Sequence changes in a nanobody designed against molybdopterin cofactor biosynthesis protein D

The target is molybdopterin cofactor biosynthesis protein D from Leptospira.

Target sequence: MKVEILCFAALKDFFPIKQTIEIEFNFNVSQLKEFLGKQNPNAVKILNVSRVSINQRIVKEAEIIPENAIIAILPPSSGG

Starting nanobody, numbered sequentially along the chain: DVQLVESGGGLVHPGGSLRLSCAASGRTDGLYATGWFRQAPGKDREFVAAIIWSLDFTYYADSVQGRFTISRDNDKNSVYLQMNSLKPEDTAVYYCAAALDDSGAIDESDYDYWGRGTQVTVSS

Computed backbone of the complex, before any changes:
Amino acid sequence: MKVEILCFAALKDFFPIKQTIEIEFNFNVSQLKEFLGKQNPNAVKILNVSRVSINQRIVKEAEIIPENAIIAILPPSSGG
Amino acid sequence: DVQLVESGGGLVHPGGSLRLSCAASGRTDGLYATGWFRQAPGKDREFVAAIIWSLDFTYYADSVQGRFTISRDNDKNSVYLQMNSLKPEDTAVYYCAAALDDSGAIDESDYDYWGRGTQVTVSS
């Protein structure tokens, strides 16, 4: 299934600001972070601490990703 | 420095609507994000909604998605929170906050400036 990924803040150093990717049906947020970490292992630490929105709603790691979702990955500030 | 002033709070019946405003003044050029938080009596302050200025990108806590809408007015340096279908559970002091640096803008620590808050009470 296709989803759109929006990367914010420091994540723009590791991924395009906006991209369309194809993932398996019934992926959750945790599995998406793992998938992206395999594409760029340097991003694993920041991905692990990032919050995620699905279609503009902040969600938890176990949330199942719907088809054609717009997913924002929202890392914490780097400390001020 | 940035000063934030909330307004528009009040008492409303369940199912009603209120519109909160956040007016920013001072050094407001280059603000990254503006957000709303709320604190109910005896609870921790929680994220409600945010807007990232440069992207016009908005996002919401799960509990308010579909009922609340955050928006902005660039000419007045103002951000608004339209609150519809209000429930007793929405009763809280609502705070406006502003962030200077890019981040996810969800956690309190992402925000540098805070208003004093405005009371919203939803009661029969």

All structures and binding outcomes here are computed predictions, and none has been checked by experiment.

The first candidate combines D102I and I106R in CDR3, which likely make the binder much looser than the baseline, the best design so far. In the baseline, D102 touches the target's A9 and forms a salt bridge with its K12, while I106 rests against target residues R51, I58 and L74. The candidate has no reliable pose. Losing the salt bridge or placing arginine beside the target's R51 could each be responsible.

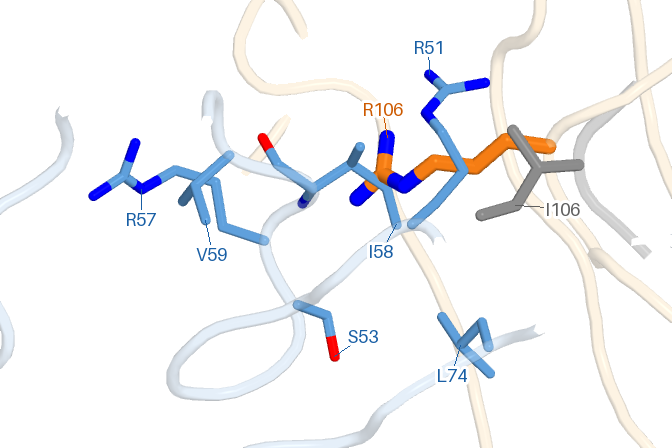
I106R laid onto the baseline pose near target residues R51, I58 and L74, with the old side chain gray, the new one orange and the target's residues blue. Each close-up shows one of several predicted models, with close polar atoms joined by dashes; some don't hold up in repeat predictions, and the text doesn't count them.

F57V in CDR2 and S103N in CDR3 are evaluated together, and the predicted effect on binding is strongly unfavorable. The baseline's F57 covers a hydrophobic patch formed by the target's L6, F8 and A72, and S103 lies against the target's S77. The candidate cannot be placed with confidence. Valine may be too small for the patch, although the changes are not separated.

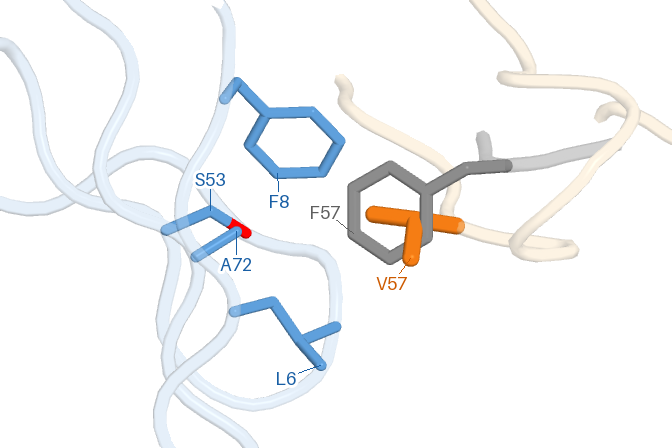
F57V with target residues L6, F8, S53 and A72.

Following W53L in CDR2 and D102E, the target is expected to be bound better than by the baseline. Binder position 53 makes no consistent contact before or after. E102 keeps the contact with the target's A9 and the salt bridge to K12, while the binder's I106 loses touch with L74. These contacts do not explain the gain, and both changes enter the baseline.

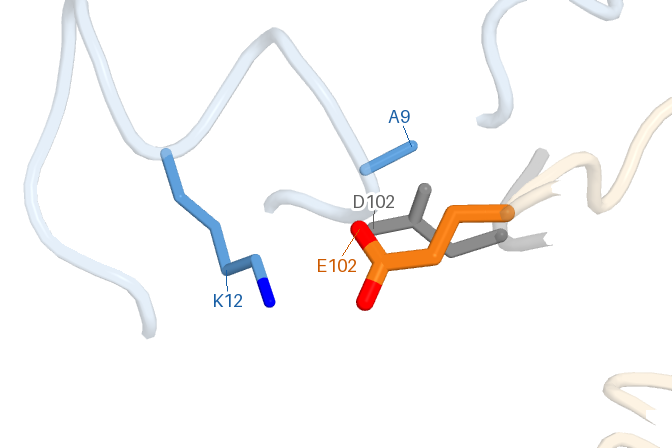
D102E with target residues A9 and K12.

With I52V in CDR2 and A105S in CDR3, predicted binding worsens sharply. In the baseline, I52 leans on the target's F8 and A105 on its P76, and the candidate yields no dependable pose. Shortening one nonpolar side chain and making the other polar may weaken these contacts.

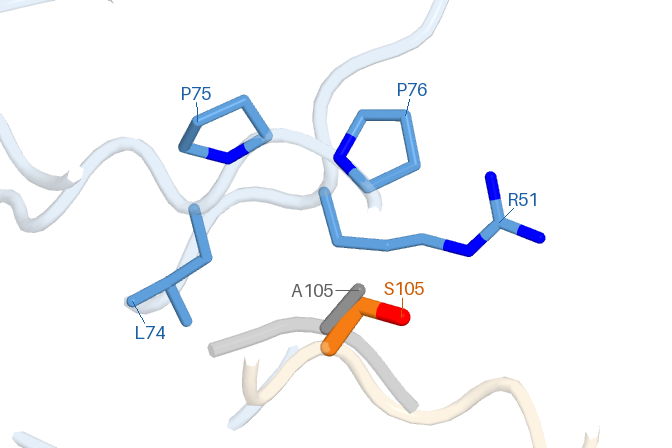
A105S with target residues R51, L74, P75 and P76.

D110N, alone in CDR3, likely makes the binder far looser. D110 sits against the target's P76 and S77 and hydrogen-bonds to the S77 backbone. N110 loses the close packing but keeps that bond and adds another to S77. Since the two side chains are similar in size, the negative charge may matter, though the contacts do not show why the loss is so large.

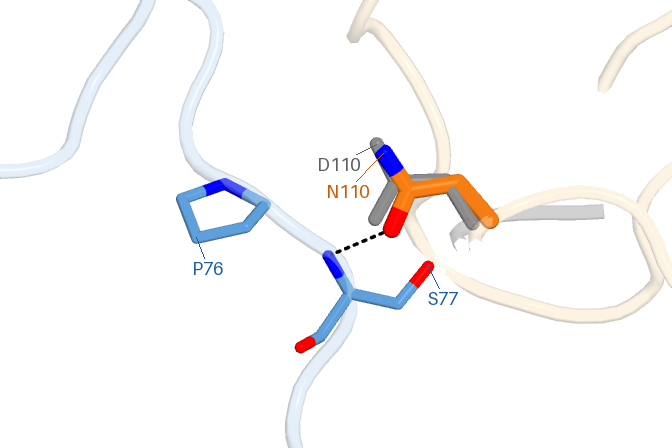
D110N with target residues P76 and S77.

For E102Y with G104Y, both in CDR3, the computed call is strongly unfavorable. The baseline's E102 contacts the target's A9 and pairs with K12, and G104 only grazes its L74 and P75. No credible pose emerges. Tyrosine cannot preserve the salt bridge, and a ring in place of glycine may crowd the target surface.

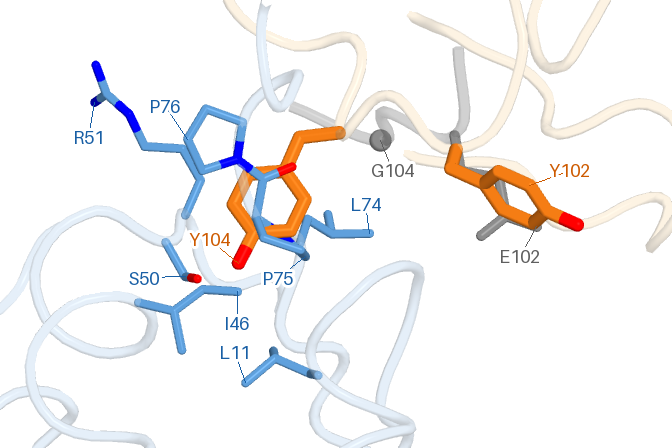
G104Y and E102Y laid onto the baseline pose near target residues L11, R51, L74, P75 and P76.

After I52S and D110I, the target is predicted to be bound much worse. The pair puts a small polar residue where I52 meets the target's F8, and a hydrocarbon side chain where D110 hydrogen-bonds to its S77. Either mismatch could explain why the pose becomes uncertain.

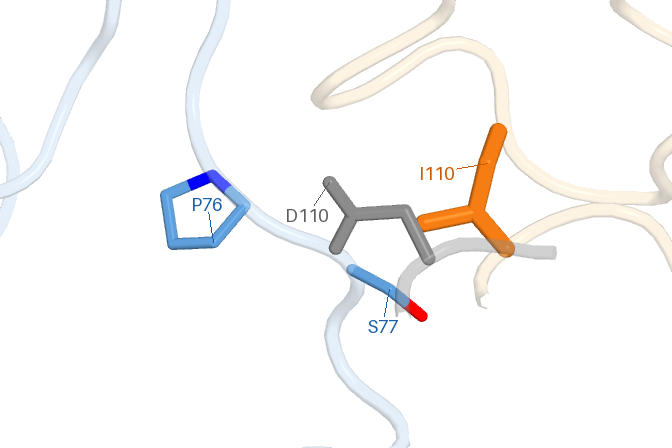
D110I with target residues P76 and S77.

Predicted binding improves with D107E in CDR3. Both acids form a salt bridge with the target's R51, and the longer glutamate may reach it more comfortably. Elsewhere, the binder's I106 regains the target's L74 and D110 gains a hydrogen bond to S77, while the binder's I52 and L55 ease away from F8. D107E is carried forward.

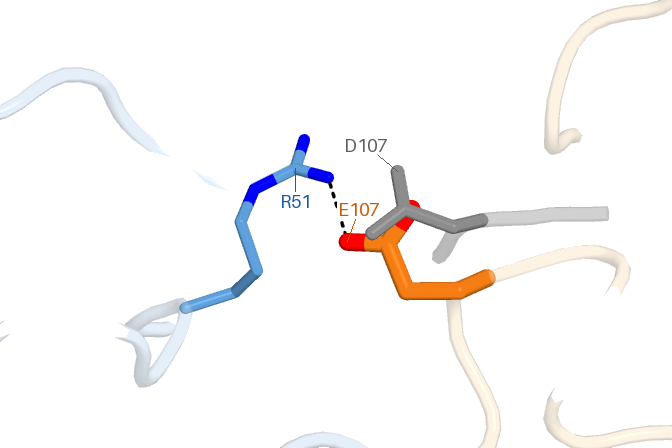
D107E with target residue R51.

T58G in CDR2 and I106T together likely give a much looser binder. G58 keeps the backbone hydrogen bond to the target's Q56 but loses the one made by the threonine side chain. T106 still touches the target's R51 and I58 and adds a hydrogen bond to R51, but no longer reaches L74. The binder also loses Y59's contact with Q56 and G104's backbone bond to P75. New contacts from its I52 and L55 to F8, and from F57 to Q56, apparently do not compensate.

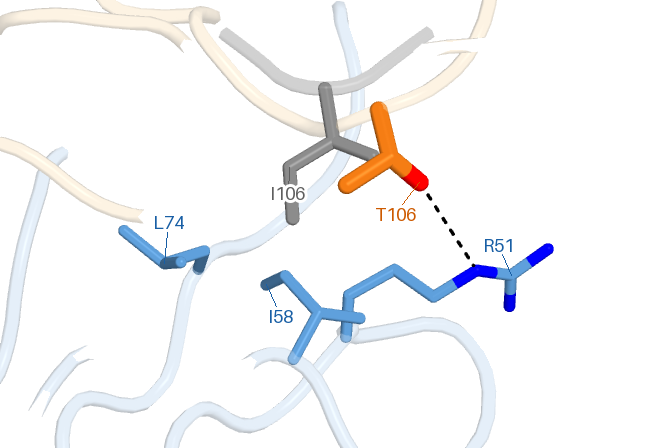
I106T with target residues R51, I58 and L74.

The predicted effect of L55P in CDR2 with S109I in CDR3 is unfavorable. P55 gives up a faint contact with the target's F8, and I109, like serine, only brushes its S77. The binder's I52 and F57 gain contacts with the target's F8 and Q56, respectively, but G104 loses its bond to P75 and I106 leaves L74. A small shift in the binder's seating may underlie the loss.

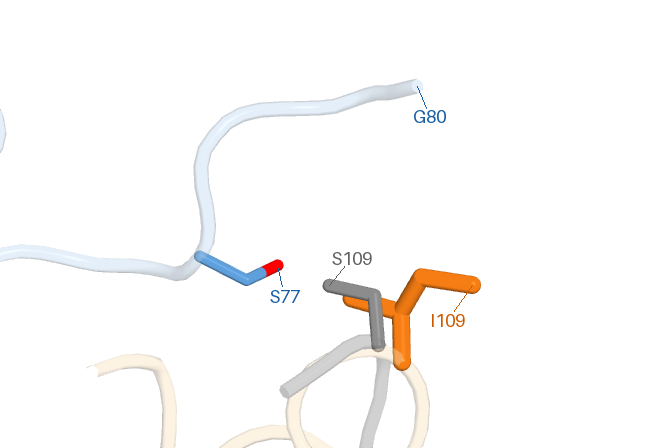
S109I with target residues S77 and G80.

Following G104L and I106M, the target is expected to be bound far worse. In the baseline, G104 bonds backbone to backbone with the target's P75, and I106 fits against its R51, I58 and L74. The candidate's placement is unreliable, possibly because added bulk and a longer, unbranched side chain disturb this stretch of CDR3.

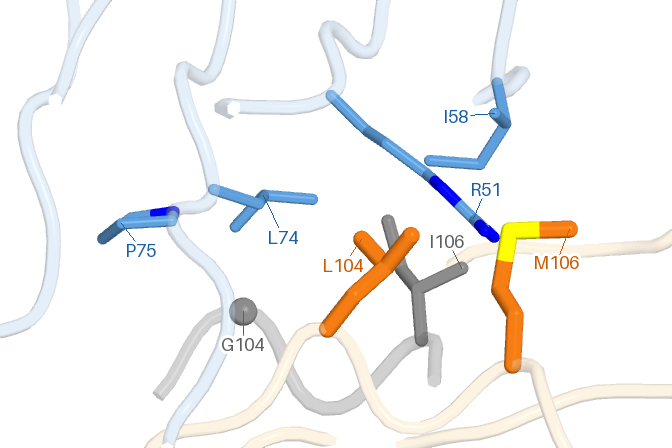
G104L and I106M with target residues R51, I58, L74 and P75.

With G104S alone, predicted binding worsens. S104 keeps the backbone bond to the target's P75 and now presses on L74. However, the binder's I106 loses L74, and D110 loses its hydrogen bonds to the target's S77. Even a small side chain here seems to displace neighboring contacts.

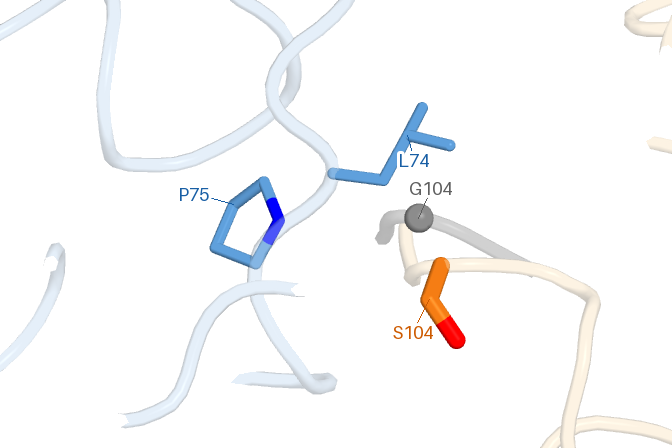
G104S with target residues L74 and P75.

S103Q and D110Q likely loosen the binder greatly. Both original residues engage the target's S77, S103 by packing and D110 by hydrogen bonding, and the candidate has no trustworthy pose. The glutamines may be too long for this site, and position 110 again loses its charge.

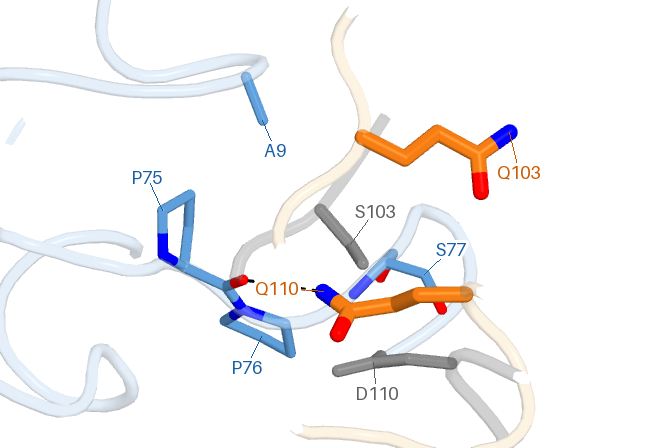
S103Q and D110Q with target residues A9, P75, P76 and S77.

For L55E with D101R in CDR3, the computed call is favorable. E55, like leucine, only skims the target's F8. D101 has no consistent contact, whereas R101 hydrogen-bonds to the target's S77, and the binder's I52 returns to F8. These added contacts may account for the gain, but neither change can be credited alone. Both join the baseline.

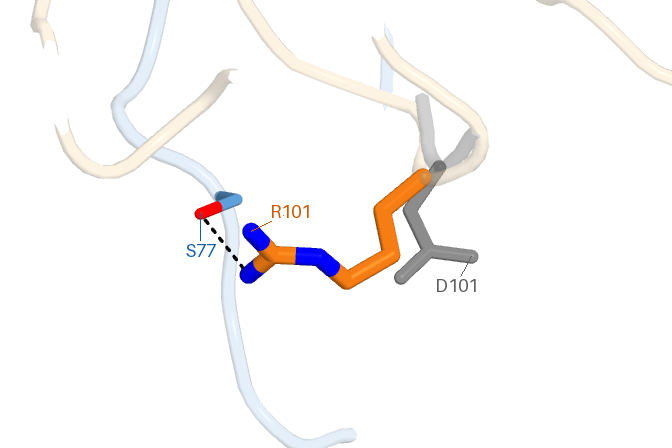
D101R with target residue S77.

After G30S and T34M in CDR1, the target is predicted to be bound about as well as by the baseline. Neither position makes lasting contact with the target before or after, which fits the neutral result. The changes are not kept.

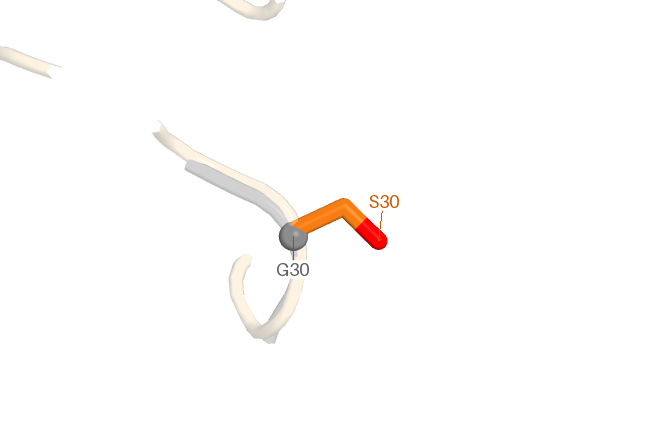
G30S, with no target residue close enough to be drawn.

Predicted binding worsens sharply with F57I and S103G. I57 still meets the target's F8 but not L6 or A72, and the binder's I52 loses F8. G103 trades firm contact with the target's S77 for glancing contacts there and at A9, P75 and P76. The binder's R101 gains contacts with the target's S77, G79 and G80, yet these seem not to offset the thinner packing.

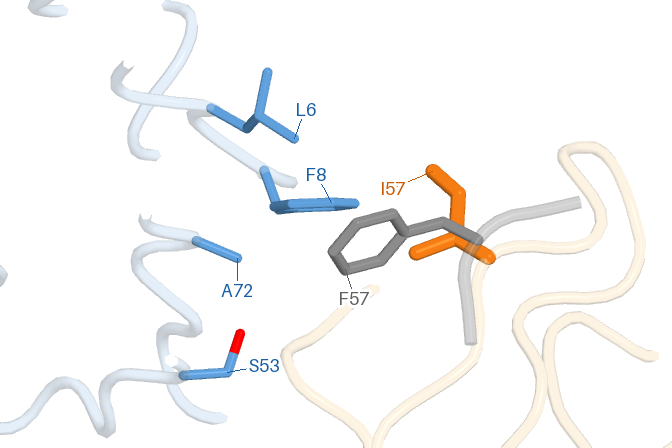
F57I with target residues L6, F8, S53 and A72.

G104L by itself likely makes the binder far looser. The baseline's G104 bonds to the backbone of the target's P75, whereas the leucine candidate has no reliable pose. Together with the milder loss for serine, this suggests that the position has little room for a side chain or needs glycine's flexible backbone.

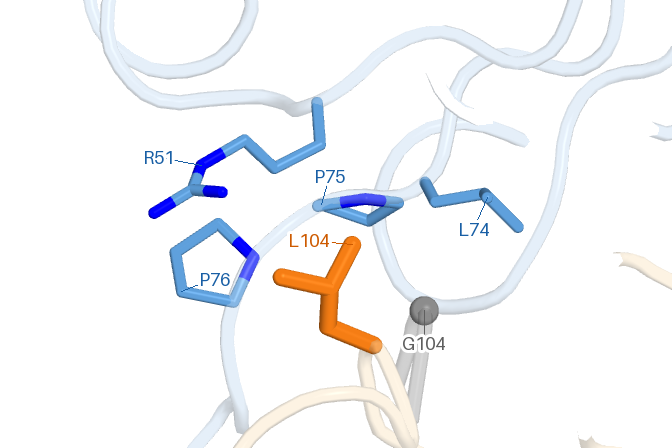
G104L with target residues R51, L74, P75 and P76.

The predicted effect of L100V with R101E in CDR3 is neutral. Binder position 100 stays clear of the target, and E101 replaces arginine's hydrogen bond to the target's S77 with one to S78. A positive charge at 101 therefore appears unnecessary, at least alongside V100. The baseline is retained.

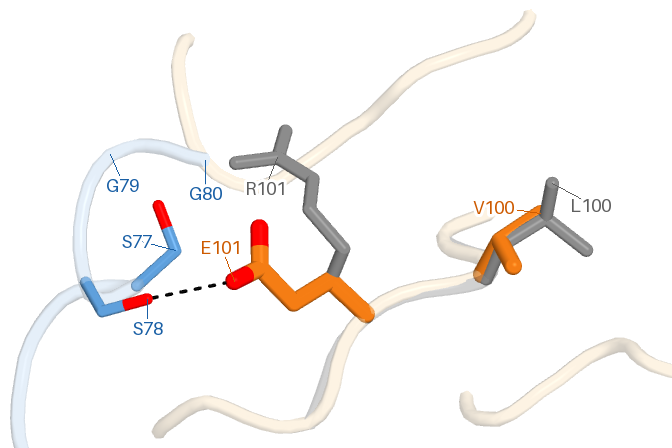
R101E and L100V with target residues S77, S78, G79 and G80.

The best design carries W53L, L55E, D101R, D102E and D107E. It has a confidently modelled interface and is predicted to bind far better than the starting nanobody.

Final sequence: DVQLVESGGGLVHPGGSLRLSCAASGRTDGLYATGWFRQAPGKDREFVAAIILSEDFTYYADSVQGRFTISRDNDKNSVYLQMNSLKPEDTAVYYCAAALRESGAIEESDYDYWGRGTQVTVSS

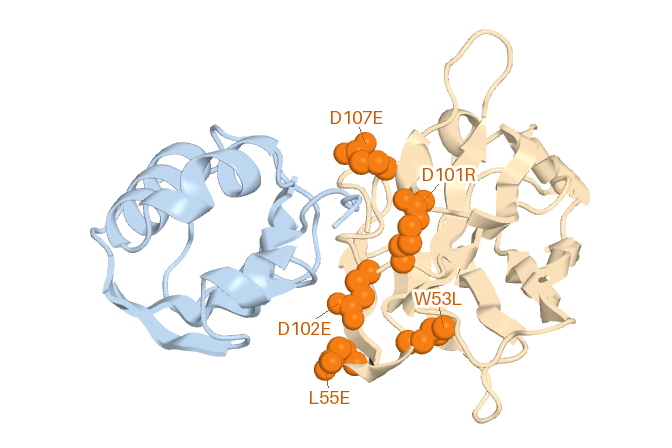
The final complex, with the target pale blue, the binder pale orange and the side chains that differ from the start as orange spheres.

The predictions favor a binder that covers the target's hydrophobic patches and complements its basic residues. In CDR2, they favor a large aromatic side chain at 57 over the target's L6, F8 and A72, with I52 beside F8. The binder's T58, Y59 and Y60 engage the target's Q56 and I58, and its D62 and Q65 meet R57, although none of these is tested alone. In CDR3, the preferred arrangement has glutamates at 102 and 107 facing the target's K12 and R51, glycine at 104 against P75, and isoleucine at 106 on I58 and L74. Near the target's S77, it has serine at 103, aspartate at 110 and a long polar residue of either charge at 101.

The clearest changes to avoid are adding a side chain at binder position 104 and neutralizing D110, each predicted to weaken binding on its own. Shrinking I52 or F57, replacing S103 or I106, and removing the acid at 102 are also disfavored, though only in paired changes. Binder positions 30, 34, 53 and 100 make no consistent contact with the target and appear more tolerant.